The starting design was an antibody Fv directed against a YCII-related domain-containing protein from Solirubrobacterales. It sat across a helical stretch of the target and the loop that follows. All structures and binding effects described here were inferred by computation, not observed.

Target sequence: MPSFLFSFRAPRDYAPTADTRADWNGFFQGLSPHLEDIGNPIFSRQSVGETGGATVLGGYTLINAGSLEEARELAAGCPLVTRGGGVEIGEITPLSEMPGATRAGSQTTTA

Starting design: VH: QVQLVQSGAEVKKPGSSVKVSCKASGYSFSNSVIHWVRQAPGQGLEWIGYIFPFFDATEYNQKFKDKATITADESTNTAYMELSSLRSEDTAVYYCARKHRGEYYWGQGTLVTVSS VL: DIQMTQSPSTLSASVGDRVTITCSASSSVFAVHWYQQKPGKAPKLLIYTTDKLVSGVPARFSGSGSGTEFTLTISSLQPDDFATYYCHQDYNFRLTFGQGTKVEVK

The predicted pose of the binder on its target:
Amino acid sequence: MPSFLFSFRAPRDYAPTADTRADWNGFFQGLSPHLEDIGNPIFSRQSVGETGGATVLGGYTLINAGSLEEARELAAGCPLVTRGGGVEIGEITPLSEMPGATRAGSQTTTA
Amino acid sequence: QVQLVQSGAEVKKPGSSVKVSCKASGYSFSNSVIHWVRQAPGQGLEWIGYIFPFFDATEYNQKFKDKATITADESTNTAYMELSSLRSEDTAVYYCARKHRGEYYWGQGTLVTVSS
Amino acid sequence: DIQMTQSPSTLSASVGDRVTITCSASSSVFAVHWYQQKPGKAPKLLIYTTDKLVSGVPARFSGSGSGTEFTLTISSLQPDDFATYYCHQDYNFRLTFGQGTKVEVK
């Protein structure tokens, strides 16, 4: 079963309210059987290199799904989509499936 | 490792209340959904409800909506379930459970016995 | 809520038998989870997300299915496998369990 990263992209002026908390709980309810890691909100950020855009990194979630299209359909309910933000979706490739790679302990390296 | 440790067995009289605790360790508490499940003697498993502490969200099985109250204390990583107006039919083992990386982890169970 | 129905309710078997237990959902679910329970003990997770074996669970246990129909299989029943087995699903954070299947000595 493939794993996917949901990277939540918030507008810079995003502020949680009682309504947004209910919407987020409803979103996670819809993800329930797919959840690998509910993840965490991210409030403090820095950038190195080009990461620009109108939105900022606001949090993450890990899920299992049968395909990238299914993951996209699940992400469509994210509260940020209607609030000037969105979800960047990545299919995770396990390092053990990388051809020719030699590793000291399995580690995920991010840029 | 994920561990859920529950409070000890209780013997209660009809009409009283009981509060069962479920202390979590080895993971982040607030971004976890904690479920409560019961098993009456010789019976199957019944879901009672959940709490999602980060959103302060609870939902209940309709059967238990007026019986159970689920709360959490994030400062102690502990979920609670209070059962009110106890009757003999409430005698059961009560479990807490949570999902982590696809797997469900269960507390050891708390026997609540209601007798006169 | 999505209802889960197990069959059979009781199964008599001998050591070495191949055992199959089914779990049917009232509407399509993504996955089910399978538990073994012995008297006086908490449920022990065997299979999660339909077909993933929990670390330390013997390889004679396997799971399969999709949609509304799911199975737990024990390829060669052992003495330790006489127990009650439950399935459950978790859509919308609402857990529903099958009524259980007792596997007992023939």
């Amino acid at each position: 079963m493939p794993s996917f990263l949901f990277s939540f992209r918030a507008p810079r002026d995003y502020a949680p309210t009682a309504d947004t908390r209910a919407d987020w709980n409803g979103f996670f309810q819809g993800l329930s059987p797919h959840l690998e890691d509910i993840g965490n909100p991210i409030f403090s950020r820095q950038s190195v290199g080009e990461t620009g855009g109108a939105t900022v990194l606001g949090g993450y979630t890990l899920i299992n799904a049968g395909s990238l299209e299914e993951a996209r359909e699940l992400a469509a309910g994210c509260p940020l989509v209607t609030r000037g933000g969105g979800v960047e979706i990545g299919e995770i490739t396990p390092l053990s499936e990388m051809p020719g790679a030699t590793r000291a302990g399995s580690q995920t390296t991010t840029a | 490792q994920v561990q859920l440790v529950q409070s000890g067995a209780e013997v209660k009289k009809p009409g009283s209340s009981v509060k069962v605790s479920c202390k979590a360790s080895g993971y982040s508490f607030s971004n976890s959904v904690i479920h409560w499940v019961r098993q009456a003697p010789g019976q199957g498993l019944e879901w009672i409800g959940y709490i999602f502490p980060f959103f302060d969200a609870t939902e209940y099985n309709q059967k238990f909506k007026d019986k159970a109250t689920i709360t959490a204390d994030e400062s102690t990583n502990t979920a609670y379930m209070e059962l009110s107006s106890l009757r003999s039919e409430d005698t059961a083992v009560y479990y807490c459970a949570r999902k982590h990386r696809g797997e469900y982890y269960w507390g050891q169970g708390t026997l609540v016995t209601v007798s006169s | 809520d999505i209802q889960m129905t197990q069959s059979p309710s009781t199964l008599s078997a001998s050591v070495g038998d191949r055992v199959t237990i089914t779990c049917s959902a009232s509407s399509s679910v993504f996955a089910v989870h399978w538990y073994q329970q012995k008297p006086g003990k908490a449920p022990k997770l065997l299979i999660y997300t339909t077909d993933k074996l929990v670390s330390g669970v013997p390889a004679r246990f396997s799971g399969s299915g999709s949609g509304t129909e799911f199975t737990l299989t024990i390829s060669s029943l052992q003495p330790d496998d006489f127990a009650t087995y439950y399935c459950h699903q978790d859509y919308n954070f609402r857990l529903t369990f099958g009524q259980g299947t007792k596997v007992e000595v023939k």

Binder residues carry H: for the heavy chain or L: for the light chain, and target residues have no prefix. Numbering is sequential along each chain. CDR-H2 lay against the helical face from Arg21 to Gln29, CDR-L1 and CDR-L3 surrounded Ser32 and Pro33, and CDR-H3 and CDR-H1 reached the loop at Glu36 and Gly39.

The first variant combined H:Glu59Asp and L:Phe93Leu. The glutamate had hydrogen-bonded to Gln29, while the phenylalanine lay against Phe28, Gln29, Ser32 and Leu35 and bonded to Ser32 through its backbone. This binder was predicted to underperform the starting design by a wide margin. It could not be placed reliably on the target. Both side chains had shrunk, so lost reach or packing may have been responsible.

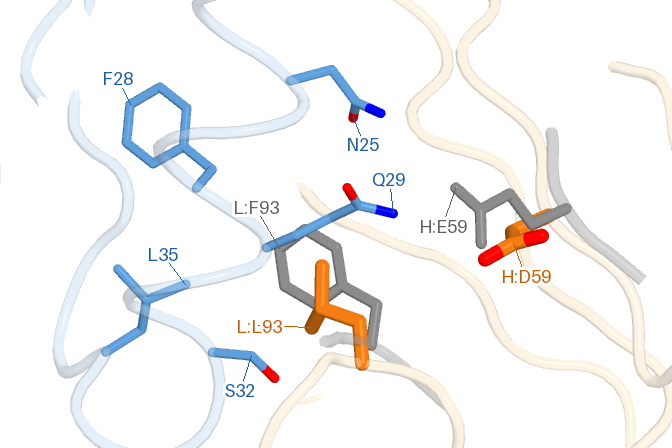
H:Glu59Asp and L:Phe93Leu overlaid on the earlier pose near Phe28, Gln29 and Ser32, with old side chains gray, new ones orange and target residues blue. Here and below, any dashes link polar atoms that lie close in one sampled model; the text follows the consensus of the predictions, so the two can differ.

H:Phe54Tyr and H:Ala57Ser added hydroxyls to residues that had touched Pro41 and Asn25, respectively. There was reason to expect stronger binding, and both were carried forward. H:Tyr54 made a backbone hydrogen bond with Arg21 and H:Ser57 bonded to Asn25, although H:Glu59 lost its bond to Gln29. The new polar contacts probably outweighed that loss, but neither mutation could be credited alone.

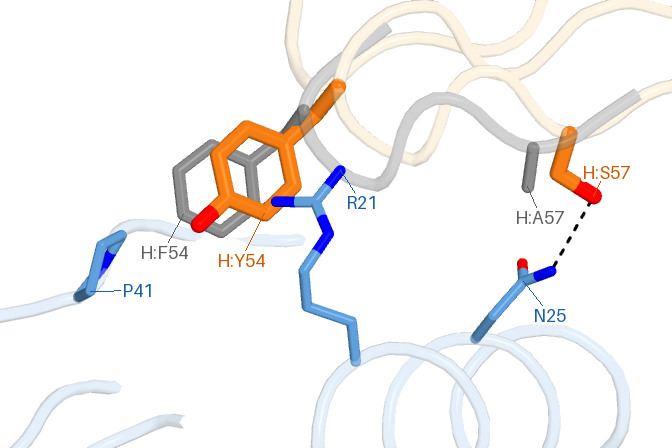
H:Phe54Tyr and H:Ala57Ser with Arg21, Asn25 and Pro41.

L:Asn92Gln lengthened a residue that now only grazed Gln29, Gly30 and Ser32. In the model, this form performed about on a par with the best design so far, and it was not kept. The glutamine rested on Gln29 and made backbone hydrogen bonds with Gln29 and Ser32, extra contacts that brought no evident benefit.

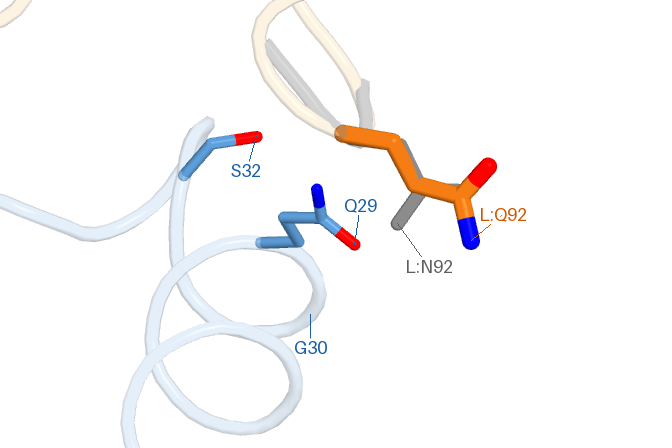
L:Asn92Gln beside Gln29, Gly30 and Ser32.

H:Phe52Leu and H:Phe55Leu replaced two rings, the first lying on Phe28 and Ile38, the second on Arg21, Trp24, Asn25 and Phe28. The resulting interface was predicted to bind far worse, and no dependable pose emerged. Two leucines may have been too small to cover this largely hydrophobic patch.

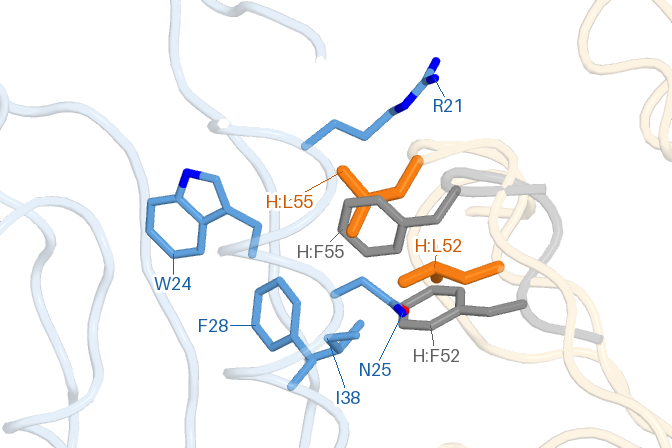
H:Phe52Leu and H:Phe55Leu with Trp24, Phe28 and Ile38.

H:Ser57Asn and L:Tyr91Phe altered the serine bonded to Asn25 and a tyrosine resting on Pro33. Predicted affinity was severely compromised. H:Asn57 still bonded to Asn25 and L:Phe91 met Gly30 and Pro33, but H:Phe52 came away from Phe28. The larger asparagine may have disturbed that nearby packing, though the missing tyrosine hydroxyl could also have mattered.

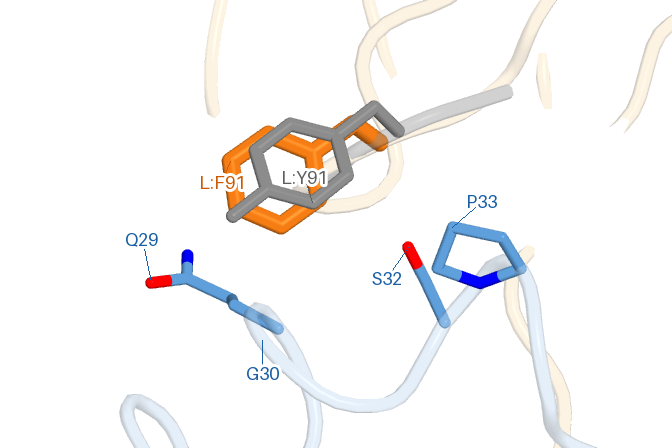
L:Tyr91Phe near Gly30, Ser32 and Pro33.

H:Phe55Tyr and L:Tyr91Lys changed the ring on the helical face and the ring on Pro33. This binder was expected to underperform the best design so far. H:Tyr55 kept the same partners, whereas L:Lys91 only brushed Ser32 and Pro33. Poorer packing on the proline was a plausible cause, but a cost from the added hydroxyl could not be excluded.

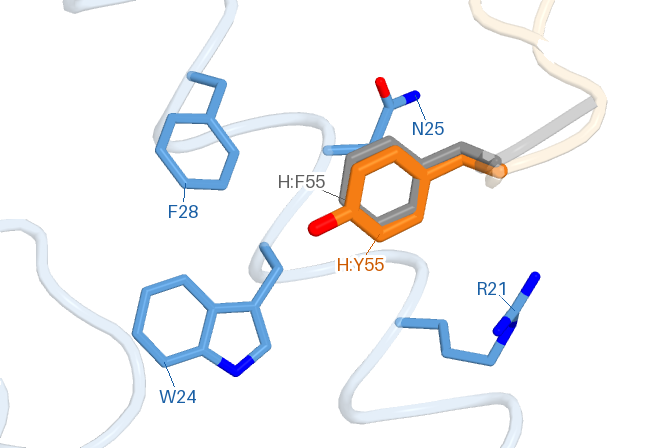
H:Phe55Tyr with Arg21, Trp24, Asn25 and Phe28.

H:Tyr54Met and L:Phe30Leu replaced the tyrosine bonded to Arg21 and a phenylalanine covering Met1, Pro33 and His34. The calculations gave reason to expect weaker binding. The methionine settled on Pro41 without the Arg21 bond, the leucine no longer covered Met1, and H:Lys99 lost its bond to the Ser32 backbone. These scattered losses probably added up.

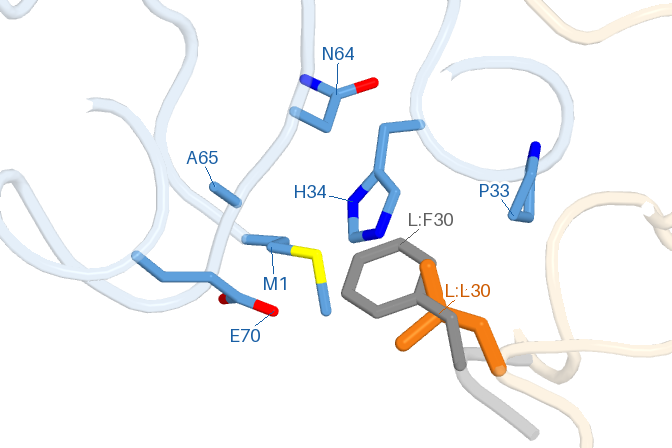
L:Phe30Leu near Met1, Pro33 and His34.

H:Tyr50Met and H:Phe55Leu exchanged a tyrosine bonded to Gln29 and the ring lying on Trp24 and Phe28. This form was computed to perform far worse than the best design so far. The leucine retained the ring's partners, but the methionine made no lasting contact, which cast suspicion on H:Tyr50Met. New contacts from H:Asn31 to Asn40, H:Tyr54 to Pro41 and H:Glu59 to Gln29 did not compensate.

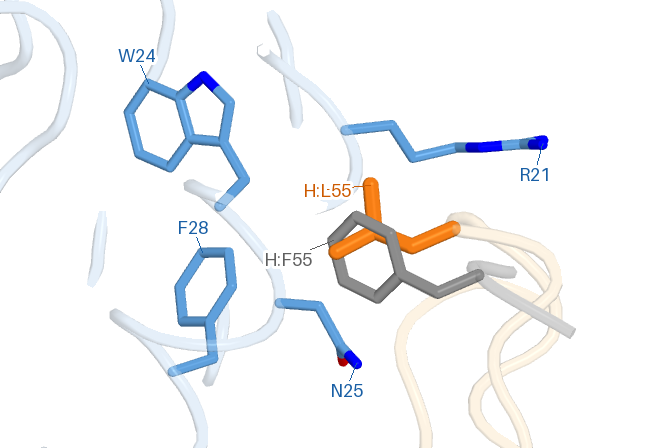
H:Phe55Leu with Arg21, Trp24, Asn25 and Phe28.

H:Asp56Gly and H:Lys99Tyr changed an aspartate that skimmed Arg21 and the lysine bonded to the Ser32 backbone. The modelled interface bound far worse, with no trustworthy placement. A bulky ring may have been a poor substitute for the slender lysine, or glycine may have loosened CDR-H2.

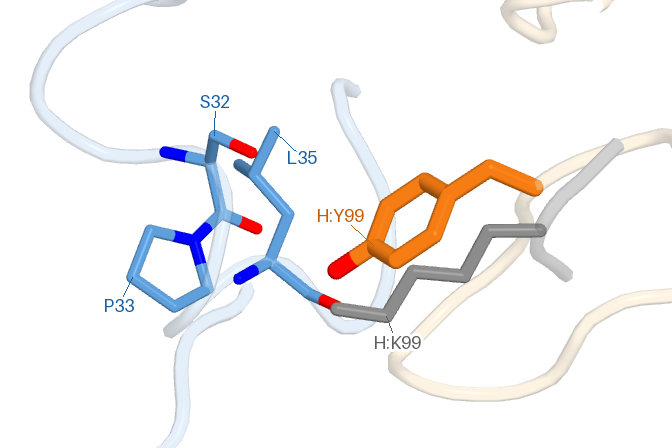
H:Lys99Tyr overlaid on the earlier pose near Ser32, Pro33 and Leu35.

L:Asp90Glu added a methylene to a residue that had made a backbone hydrogen bond with Ser32. Predicted affinity improved, and the mutation was kept. The glutamate bonded to Ser32 and lay against both Ser32 and Pro33. H:Lys99 gained a bond to the Leu35 backbone, while L:Tyr91 lost its packing on Pro33. Since the charge was unchanged, longer reach was the likely advantage.

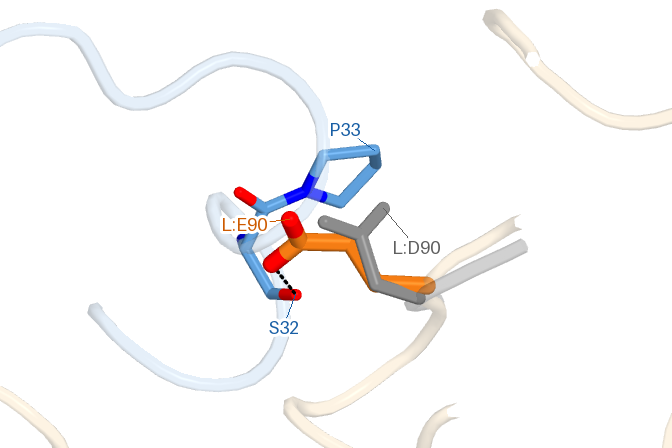
L:Asp90Glu beside Ser32 and Pro33.

H:Phe55Leu was then made alone, replacing the ring on Arg21, Trp24, Asn25 and Phe28. This binder was predicted to roughly match the best design so far, and the phenylalanine stayed. Leucine touched the same residues, while H:Tyr54 shifted from Arg21 to Pro41 and L:Phe30 lost a contact with Ala65. A ring thus seemed dispensable here, suggesting that the earlier pairs had suffered from H:Phe52Leu and H:Tyr50Met, or from the combinations, although those variants lacked L:Glu90.

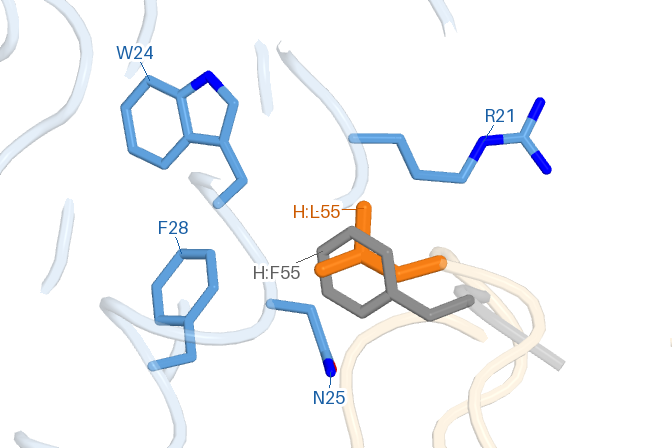
H:Phe55Leu against Arg21, Trp24, Asn25 and Phe28.

H:Phe55His and H:Lys99Leu altered the same ring and the lysine now bonded to the backbones of Ser32 and Leu35. Binding was expected to be much weaker, and no reliable pose was found. Leucine's side chain cannot donate hydrogen bonds, and histidine is more polar than phenylalanine, so either mutation could have contributed.

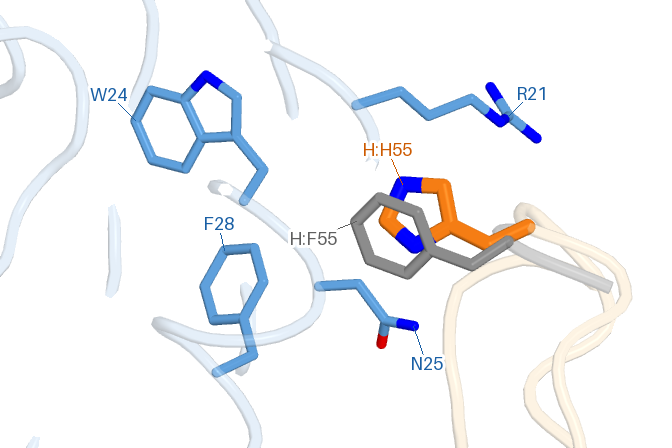
H:Phe55His overlaid on the earlier pose near Arg21, Trp24, Asn25 and Phe28.

H:His100Tyr changed a residue in marginal contact with Glu36. In the model, this form performed about as well as the best design so far, and it was set aside. The tyrosine was just as peripheral, which probably explained the indifference.

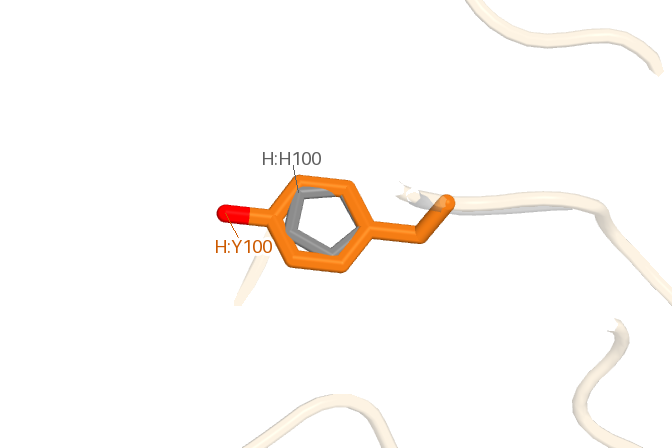
H:His100Tyr, with no target residue near enough to be drawn.

H:Arg101Leu and L:Thr49Leu came next. The arginine, originally salt-bridged to Glu36, by now held it through a backbone-to-backbone hydrogen bond, and the threonine had no consistent contact. The interface was predicted to bind better, and both mutations were carried forward. H:Leu101 preserved the backbone bond, and L:Leu49 lightly touched Pro33 and Asn64. These small differences did not clearly explain the gain.

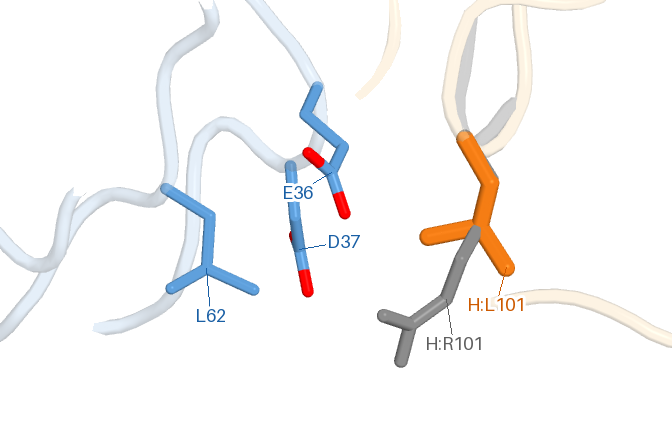
H:Arg101Leu with Glu36, Asp37 and Leu62.

H:Phe55Arg and L:Glu90Gly replaced the ring on the helical face and the glutamate against Ser32 and Pro33. Computed affinity was badly compromised, and the binder's position became uncertain. Placing a charge near Arg21 and removing the side chain that held Ser32 were both plausible causes.

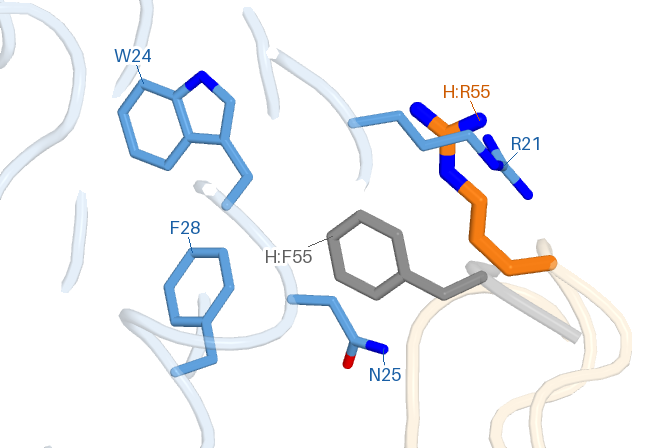
H:Phe55Arg overlaid on the earlier pose near Arg21, Trp24, Asn25 and Phe28.

H:Leu101Ser changed the residue whose backbone paired with that of Glu36. This binder was expected to approximately match the best design so far, and the leucine stayed. Serine kept the bond, and H:Asn31 gained one to Asn40. With arginine, leucine and serine all making the same contact, this position appeared to work mainly through its backbone.

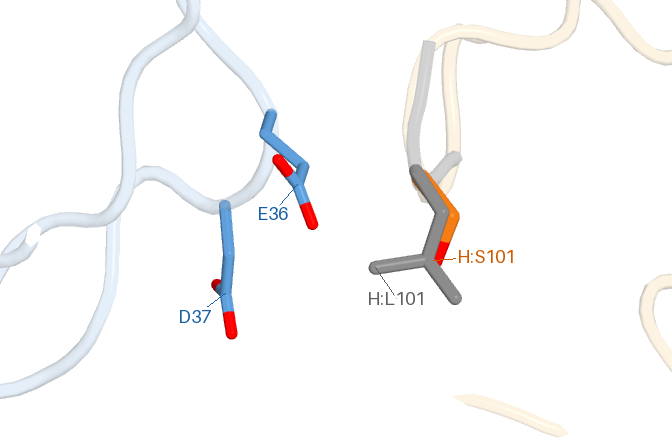
H:Leu101Ser beside Glu36 and Asp37.

H:Tyr54Arg replaced the tyrosine that made a backbone hydrogen bond with Arg21. There was reason to expect neither appreciably stronger nor weaker binding, and the tyrosine was retained. Arginine made the same bond, and H:Asn31 gained contact with Ile38, so a ring did not seem necessary here either.

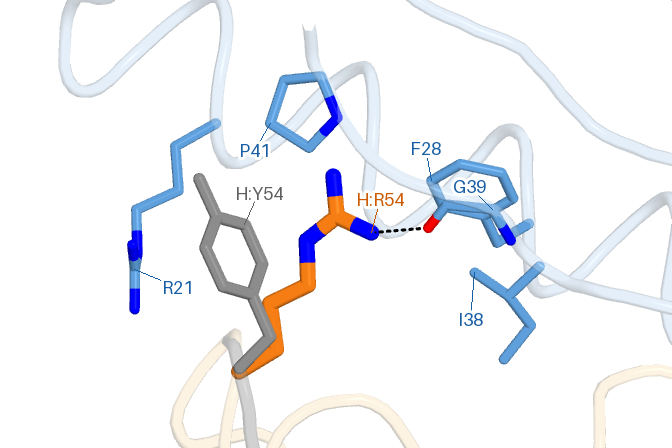
H:Tyr54Arg near Arg21, Phe28, Ile38 and Pro41.

The best design overall carried H:Phe54Tyr, H:Ala57Ser, H:Arg101Leu, L:Thr49Leu and L:Asp90Glu. It was predicted to bind far better than the starting design, with a confidently modelled interface.

Final design: VH: QVQLVQSGAEVKKPGSSVKVSCKASGYSFSNSVIHWVRQAPGQGLEWIGYIFPYFDSTEYNQKFKDKATITADESTNTAYMELSSLRSEDTAVYYCARKHLGEYYWGQGTLVTVSS VL: DIQMTQSPSTLSASVGDRVTITCSASSSVFAVHWYQQKPGKAPKLLIYLTDKLVSGVPARFSGSGSGTEFTLTISSLQPDDFATYYCHQEYNFRLTFGQGTKVEVK

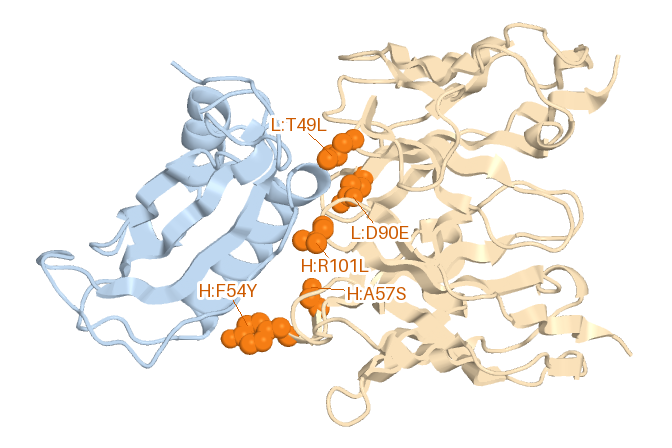
The whole final complex, with the target pale blue, the binder pale orange and side chains that differ from the start as orange spheres.

Against this target, the predictions favored hydrophobic cover over Trp24, Phe28, Leu35 and Ile38, supplied by H:Phe52, L:Phe93 and either phenylalanine or leucine at H:55, with L:Phe30 spanning Met1, Pro33 and His34. Around this packing they favored hydrogen bonds: H:Tyr50 to Gln29, a small H:Ser57 to Asn25, and H:Lys99 to the backbones of Ser32 and Leu35. Glutamate at L:90, reaching Ser32 and Pro33, gave the only predicted gain traced to a single mutation. There was more freedom at H:54 (tyrosine or arginine), H:100 (histidine or tyrosine), H:101 (leucine or serine) and L:92 (asparagine or glutamine).

The predictions disfavored variants that removed the rings of H:Tyr50, H:Phe52, L:Phe30 or L:Phe93, replaced H:Lys99 or L:Tyr91, reduced L:Glu90 to glycine, or put a more polar residue at H:55. Each of these cautions came from paired mutations, so the cost of any one alone remained an inference.